Recognition of DrrA by a series of nanobody variants

DrrA is a response regulator from Bacteroidota, and the sequence considered here may represent a single domain of it. The site occupied by the nanobody consisted of a helical surface and an adjacent loop, with both nonpolar and charged side chains.

Target sequence: MKKKVLLCDNDPDIIEIVSLILSGKGFQVFISTNCEEVPQKIDKYDPDLIIMDLWIPEMGGEKATVLLKNTPKYQDIPVIILSANNEIENISKRSGADGFIAKPFEIKELVDKINSYINGGAK

Starting nanobody: QLQLVESGGGLVQAGGSMRLSCAASGFIGDLLMGWHRQAPGKQRELVAKIFITYTKYDDSVKGRFTISRDNTKNTVYLQMNSLKVEDTAVYYCAASLILFSEDYDYWGQGTQVTVSS

Here is the predicted structure of the unmutated complex.
């Protein structure tokens, strides 16, 4: 059964490139272009991992991550923040994100990071 | 180290077409590939880039140029149609393992394209 990733980003280039990488590695990818849809998309698709952009409307990825991690139904889903923001490590810690990927990034870096959080998917 | 060799440049009349090729010394299927150009007295600029099926073009060439790749031949192409004198430049092939960066890890030596009026 394919592992499922919810990608939360509204940049069409990020969406297309990240979807291409992950689909090529055997993941099923679902998209949310705003924070308001994220809980609905989680309930509908049951993702194994969430990639969260910091600049996703309306509230932004930091606050969205805080809300997910403080909601018992969602708090165990790994969340990886994806951003070019120089404060990404600090933002990840204070939001409760499980990890982060800084832009720019290598393809291997993205795939290895996701596999490390999905447990047993590293290989 | 990956090596990139461009070919296909030359002289062409305005309105004409030309196809550039970039032969790579290794597998390019998981690389970001791009064409850049540098006109006399100007900075080198991105023309087009490709990653898997994702493509992006500079506005000045959109609709006239097409980037494509053949991974079985480790080759990237730039089809240039409706050429204009302002397309005159040295065209460089570039490759990168890094996504969403303006810097590329590998560069070819370039091929001259000259568009005459």
């Amino acid at each position: 059964m394919k592992k499922k990733v919810l990608l939360c980003d509204n940049d069409p280039d990020i969406i297309e490139i990240v979807s291409l990488i992950l689909s090529g590695k055997g993941f099923q990818v679902f998209i949310s272009t705003n924070c308001e849809e994220v809980p609905q998309k989680i309930d509908k698709y049951d993702p194994d991992l969430i990639i969260m952009d910091l600049w996703i409307p309306e509230m932004g990825g930091e606050k969205a991550t805080v809300l997910l991690k403080n909601t018992p139904k969602y708090q165990d889903i790994p969340v990886i923040i994806l951003s070019a923001n120089n404060e990404i490590e600090n933002i990840s810690k204070r939001s409760g994100a499980d990890g982060f990927i800084a832009k720019p990034f290598e393809i291997k870096e993205l795939v290895d990071k996701i596999n490390s959080y999905i447990n047993g998917g590293a290989k | 180290q990956l090596q990139l060799v461009e070919s296909g440049g030359g002289l062409v009349q305005a309105g004409g077409s030309m196809r550039l090729s970039c032969a790579a010394s290794g597998f390019i299927g998981d690389l970001l590939m791009g064409w850049h150009r540098q006109a006399p007295g100007k900075q080198r600029e991105l023309v087009a880039k490709i990653f898997i099926t994702y493509t992006k073009y500079d506005d000045s060439v959109k609709g006239r140029f097409t980037i494509s790749r053949d991974n079985t031949k480790n080759t990237v192409y730039l089809q240039m149609n409706s050429l204009k004198v302002e397309d005159t430049a040295v065209y460089y092939c570039a490759a990168s393992l890094i996504l969403f960066s303006e810097d590329y890890d590998y560069w070819g030596q370039g091929t001259q394209v000259t568009v005459s009026s």

Every structure and every statement about binding here came from computation, not from experiment. Residues are numbered sequentially along each chain, not by an antibody convention.

In the starting design, the nanobody's CDR2 loop lay against the target's helical residues Asp13, Glu16, Ile17, Leu20 and Ile21. CDR3 covered Pro104 and Phe105 in the target's loop and reached its Ile14, Ile17 and Ile107. Each variant was made from the best design so far and compared with it.

The replacement S101L altered a CDR3 serine that rested against the target's Pro104. The variant was predicted to bind more weakly than the starting design. Leucine met the same proline and found no new partner, so its extra bulk apparently offered nothing, although the contacts did not explain the loss.

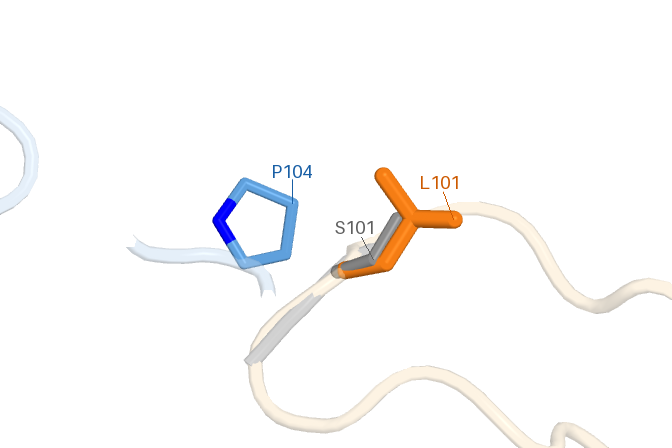
S101L beside the target's Pro104, with the old side chain in gray, the new one in orange and the target in blue. Throughout, dashed lines are the polar contacts of just the one model drawn; the text counts only contacts that most of the models share.

In CDR2, Y54W exchanged a tyrosine that hydrogen-bonded to the target's Asp13 and lay against Asp13, Glu16 and Ile17. Predicted binding was essentially unchanged, and tyrosine was retained. Tryptophan made the same contacts, probably because it too combines a broad aromatic face with a hydrogen-bond donor.

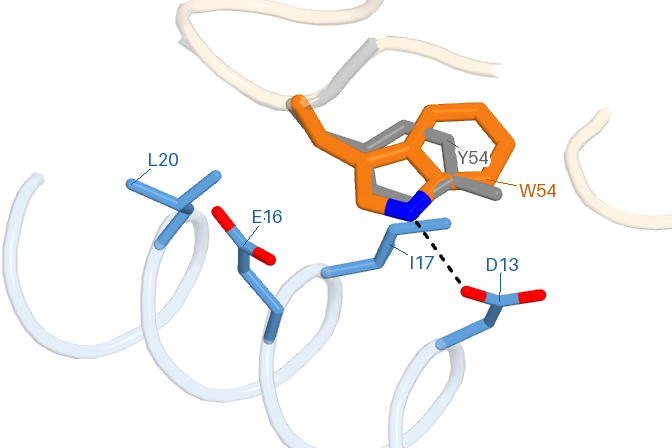
Y54W with the target's Asp13, Glu16, Ile17 and Leu20.

One variant combined D30I, L99V and S101F. In the nanobody, Asp30 of CDR1 had grazed target Ile107, Leu99 of CDR3 had touched target Phe105 and Ile107 while sharing a backbone hydrogen bond with Phe105, and Ser101 had met target Pro104. Together the replacements were expected to reduce affinity. All those contacts persisted, and Val99 also reached target Ile17, so neither the cause nor the replacement responsible was evident.

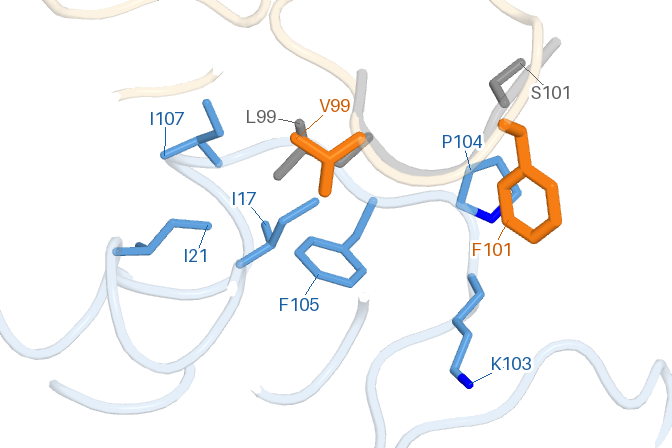
L99V and S101F among the target's Ile17, Ile21, Pro104, Phe105 and Ile107.

F51T, T53L and Y54H were introduced together in CDR2. Phe51 had been seated on the target's Ile17, Ile21 and Ile107, Thr53 had brushed its Glu16 and Leu20, and Tyr54 had bonded to its Asp13. This variant was predicted to bind far more weakly, and it could not be placed reliably on the target. Removing a phenyl ring from an isoleucine cluster was a plausible cause, but the effects of the replacements could not be separated.

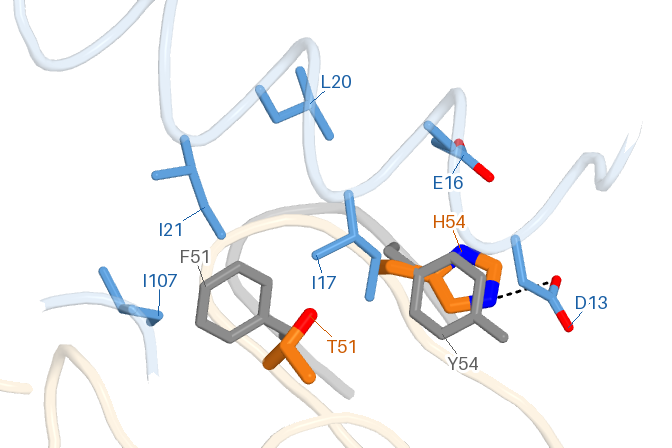
Y54H and F51T with the target's Asp13, Glu16, Ile17, Leu20, Ile21 and Ile107.

Y54E put glutamate in place of the nanobody tyrosine that covered target Asp13, Glu16 and Ile17. It was predicted to diminish binding greatly, and no dependable model of the complex emerged. The likely difficulty was that an aromatic face had given way to a negative charge beside acidic target residues.

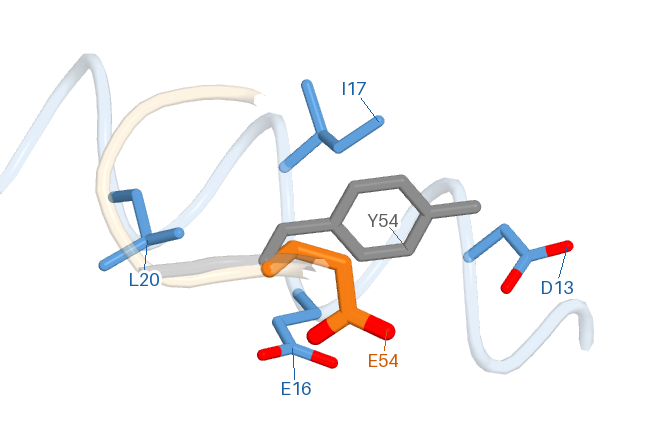
Y54E, laid onto the earlier design's pose, with the target's Asp13, Glu16, Ile17 and Leu20.

L99V, on its own, shortened the CDR3 side chain that touched target Phe105 and Ile107. The variant was predicted to bind more tightly and became the best design so far. Valine preserved those contacts and the backbone hydrogen bond, and added target Ile17. Elsewhere, the nanobody's Phe51 gained target Leu20, and its Ile98 gained target Phe105 and Glu106, suggesting that the loops had settled more closely in this setting. The earlier loss with D30I, L99V and S101F therefore probably involved one or both of the other replacements.

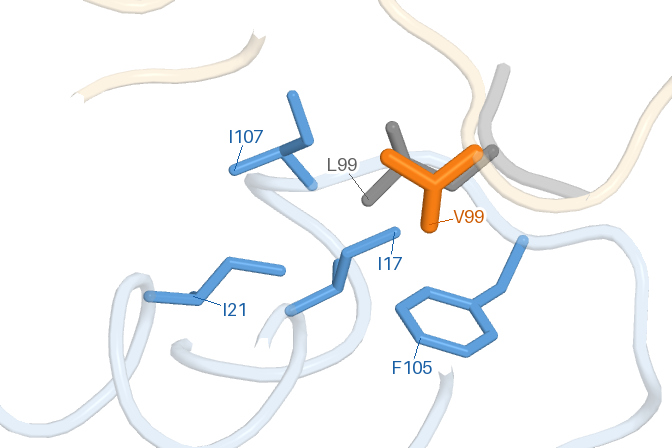
L99V with the target's Ile17, Ile21, Phe105 and Ile107.

Lys56 of CDR2 formed a salt bridge with the target's Asp13, and K56L exchanged it for a nonpolar residue. The replacement was expected to reduce affinity sharply. Leucine made no lasting contact with the target. Being shorter and uncharged, it presumably had no way to compensate for the lost ion pair.

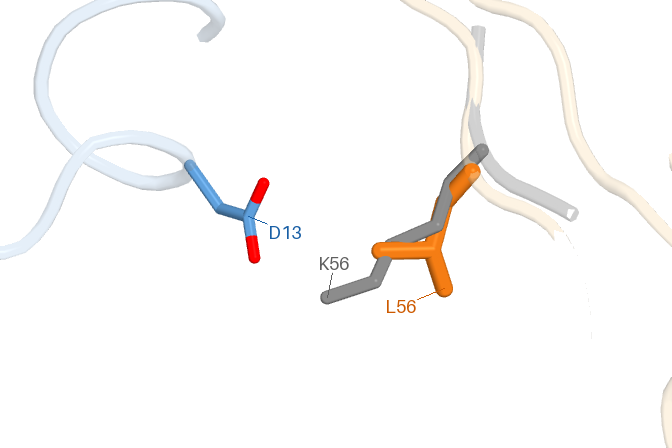
K56L beside the target's Asp13.

I98R replaced a CDR3 isoleucine that lay along the target's Pro104, Phe105 and Glu106. It was predicted to boost binding and was carried forward with L99V. Arginine kept that packing, donated a hydrogen bond to the backbone of target Pro104, and formed salt bridges with target Glu106 and Glu109. Its long stem could stand in for isoleucine while its charged tip engaged the acidic edge of the site. These gains apparently outweighed the loss of contact between nanobody Phe51 and target Leu20, and between target Ile107 and both the side chain of nanobody Val99 and the backbone of nanobody Leu97.

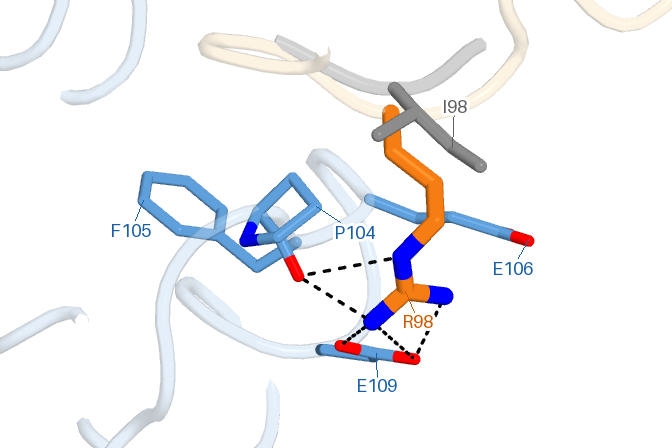
I98R with the target's Pro104, Phe105, Glu106 and Glu109.

With Y54N, a small amide replaced the nanobody ring that spanned target Asp13, Glu16 and Ile17. The resulting variant was predicted to bind more weakly. Asparagine hydrogen-bonded to Glu16 and still touched Ile17 but no longer engaged Asp13, and the nanobody's Val99 drew away from target Ile17. A polar group alone seemed an incomplete substitute for the reach of tyrosine.

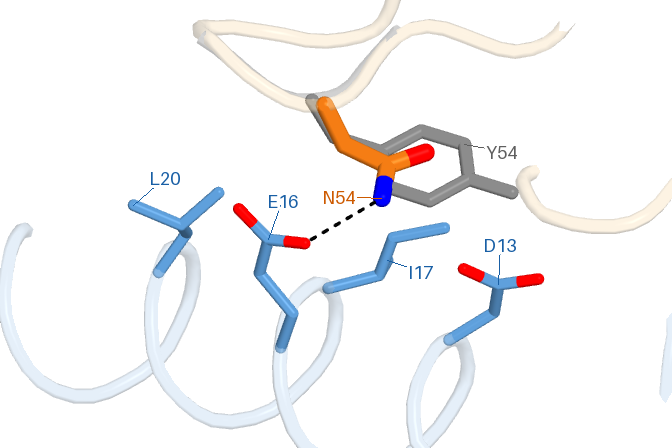
Y54N with the target's Asp13, Glu16, Ile17 and Leu20.

L97N changed a CDR3 leucine that leaned on the target's Glu106. Expected affinity stayed about the same, and the replacement was not kept. Asparagine also touched Glu106, although the nanobody's Arg98 ceased to pack against that residue. The position apparently had little need for a nonpolar side chain.

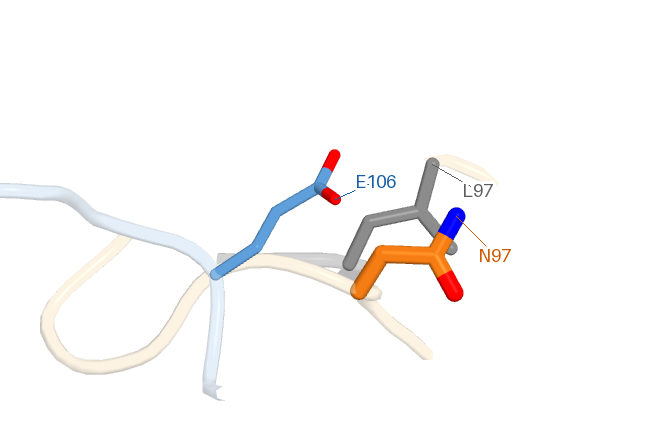
L97N beside the target's Glu106.

The nanobody's Phe100, in CDR3, sat among target Ile14, Ile17, Val18, Lys103 and Phe105 before the replacement F100R. This change was predicted to diminish binding. Arginine formed a salt bridge with target Asp11 but retained only Ile14 and Lys103 of the former partners. The nanobody's Lys49 paired with target Asp13 and its Phe51 regained target Leu20, while its Arg98 lost packing against target Pro104. The new ion pairs probably could not repay the removal of a ring from a largely hydrophobic recess.

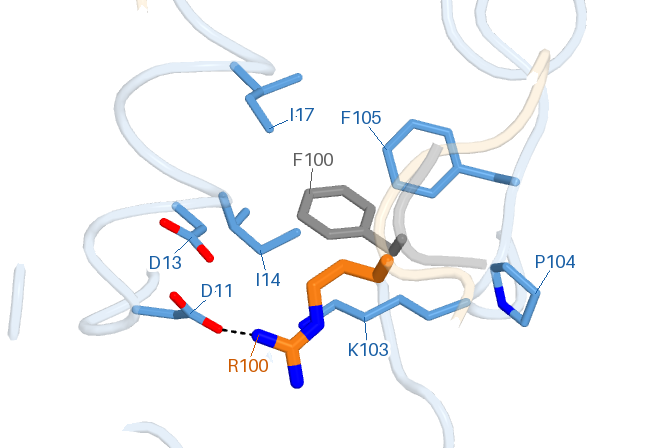
F100R with the target's Asp11, Ile14, Ile17, Lys103 and Phe105.

V99D placed aspartate where the nanobody's valine touched target Ile17, Ile21 and Phe105 and bonded to the backbone of Phe105. The variant was predicted to bind much more weakly, and its position on the target was left uncertain. Burying a carboxylate among nonpolar groups strips it of water without supplying a partner, which was the likely penalty.

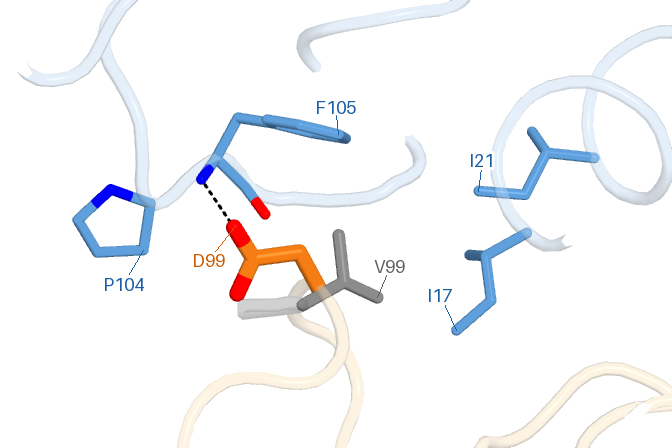
V99D with the target's Ile17, Ile21, Pro104 and Phe105.

K56D reversed the charge of the nanobody lysine paired with target Asp13. This was expected to reduce affinity. Aspartate held no consistent contact with the target, which again pointed to the value of the salt bridge. The contacts did not explain why the loss was milder than with leucine, which had been tried before I98R was present.

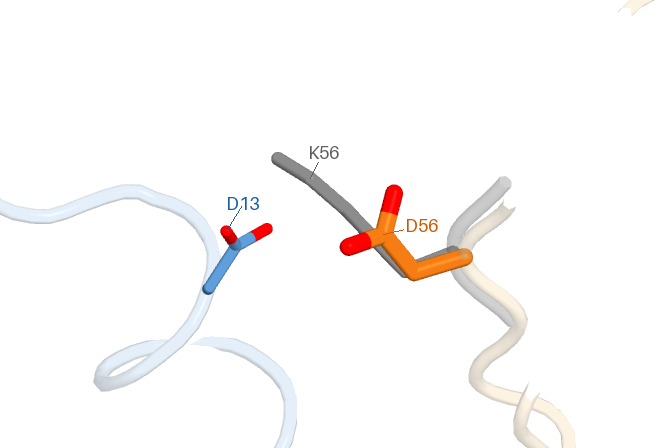
K56D beside the target's Asp13.

Another variant joined F51N, Y54F and R98K. The nanobody's Phe51 had covered the target's isoleucine cluster, its Tyr54 had bonded to target Asp13, and its Arg98 had engaged target Pro104, Phe105, Glu106 and Glu109. The combination was predicted to diminish binding severely, and it yielded no trustworthy arrangement of the complex. It removed a nonpolar ring, a hydroxyl and a guanidinium group at once, so the loss could not be assigned to any one of them.

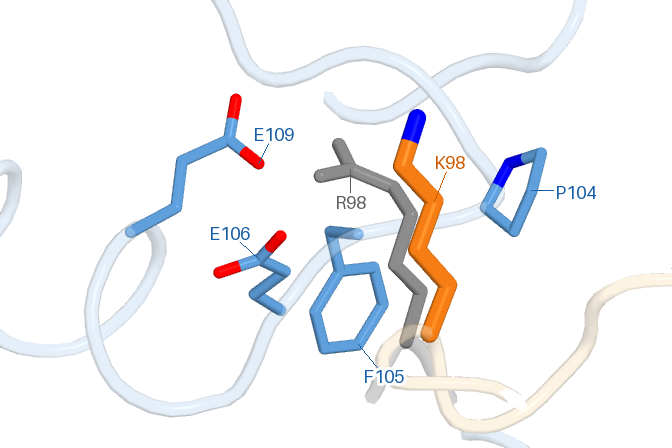
R98K with the target's Pro104, Phe105, Glu106 and Glu109.

L97H substituted histidine for the nanobody leucine next to target Glu106. The variant was predicted to bind about as tightly as the best design so far, which kept its leucine. Histidine only skimmed target Phe105, Glu106 and Ile107. As with asparagine, the result suggested that this side chain contributed little.

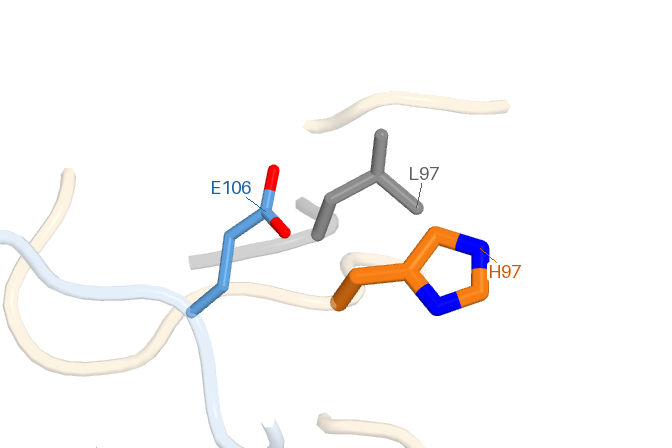
L97H beside the target's Glu106.

D30E, S96A and V99L were made together. In the nanobody, Asp30 had scarcely reached target Ile107, Ser96 of CDR3 had lacked a regular partner on the target, and Val99 had touched target Ile17, Ile21 and Phe105. The set was expected to enhance affinity, and it gave the new best design so far. Glu30 formed a salt bridge with target Lys25 and rested against target Ile107, whereas Ala96 made no stable contact and Leu99 kept the partners of valine. The longer reach of glutamate was a reasonable explanation, but no variant isolated it, and the result did not show that leucine had become preferable at position 99.

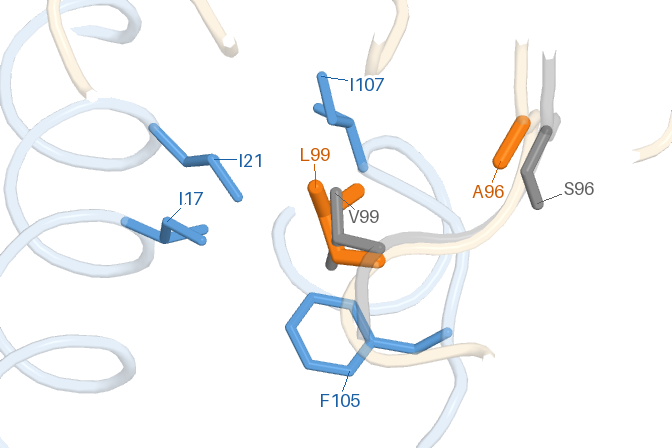
V99L and S96A with the target's Ile17, Ile21, Phe105 and Ile107.

Y54H, this time alone, put a smaller ring in place of the nanobody tyrosine on target Asp13, Glu16 and Ile17. The variant was predicted to bind more weakly. Histidine touched the same residues and hydrogen-bonded to both Asp13 and Glu16, and the nanobody's Arg98 regained a salt bridge with target Glu106. However, the nanobody's Leu99 lost target Ile17, as Val99 had with Y54N. Poorer nonpolar packing may have outweighed the added polar contacts.

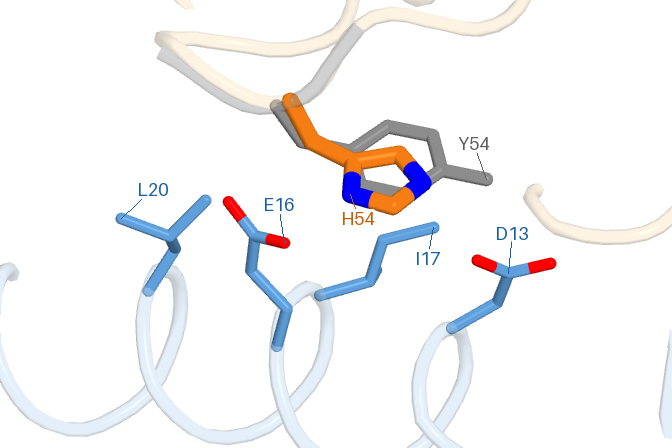
Y54H with the target's Asp13, Glu16, Ile17 and Leu20.

I52R replaced the CDR2 isoleucine that lay against the target's Leu20. It was predicted to diminish binding. Arginine hydrogen-bonded to the backbone of Leu20 instead of packing against it. The nanobody's Glu30 also lost target Lys25 and Ile107, and its Leu99 lost target Ile17, suggesting that the long, charged side chain had disturbed the wider interface.

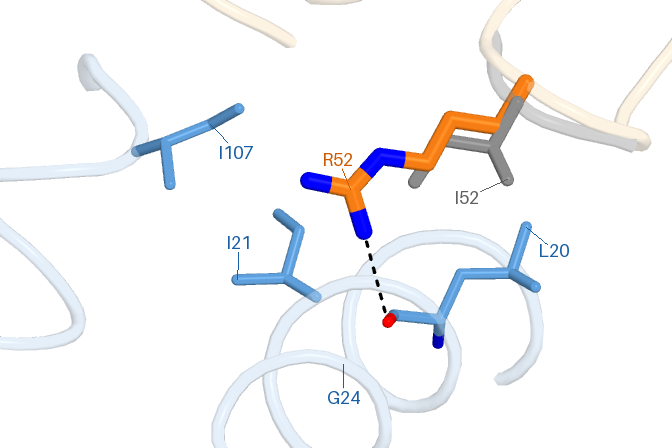
I52R with the target's Leu20, Ile21, Gly24 and Ile107.

The best design overall carried D30E, S96A and I98R, with position 99 returned to its original leucine. It was predicted to bind far more tightly than the starting nanobody, and its interface was modelled with confidence.

Final nanobody: QLQLVESGGGLVQAGGSMRLSCAASGFIGELLMGWHRQAPGKQRELVAKIFITYTKYDDSVKGRFTISRDNTKNTVYLQMNSLKVEDTAVYYCAAALRLFSEDYDYWGQGTQVTVSS

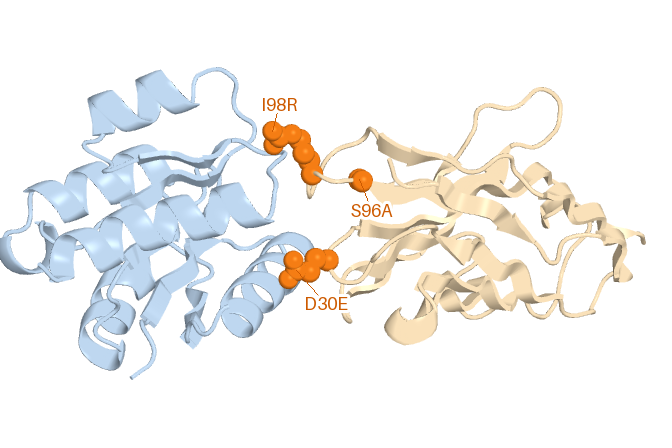
The whole final complex, with the target in pale blue, the nanobody in pale orange and the side chains that differ from the start as orange spheres.

Taken together, the predictions favored a nonpolar center on the binder. Phe51 and Phe100 supplied rings to the patch formed by the target's isoleucines and Phe105, although Phe51 was only ever replaced alongside other residues. The binder's Ile52 covered target Leu20, and valine or leucine at binder position 99 combined nonpolar packing with a backbone hydrogen bond to target Phe105.

Around that center, the predictions favored binder side chains that complemented the target's charges: lysine at 56 and a large aromatic donor, tyrosine or tryptophan, at 54, both facing target Asp13. Arginine was preferred to isoleucine at 98, along the target's loop, although its salt bridges were absent from the final model. Glutamate at 30, facing target Lys25, belonged to a favored combination, and position 97 tolerated both replacements tried. The changes to avoid, by these predictions, were charged residues at binder positions 52, 99 and 100, smaller or acidic residues at 54, loss of the positive charge at 56, and added nonpolar bulk at 101.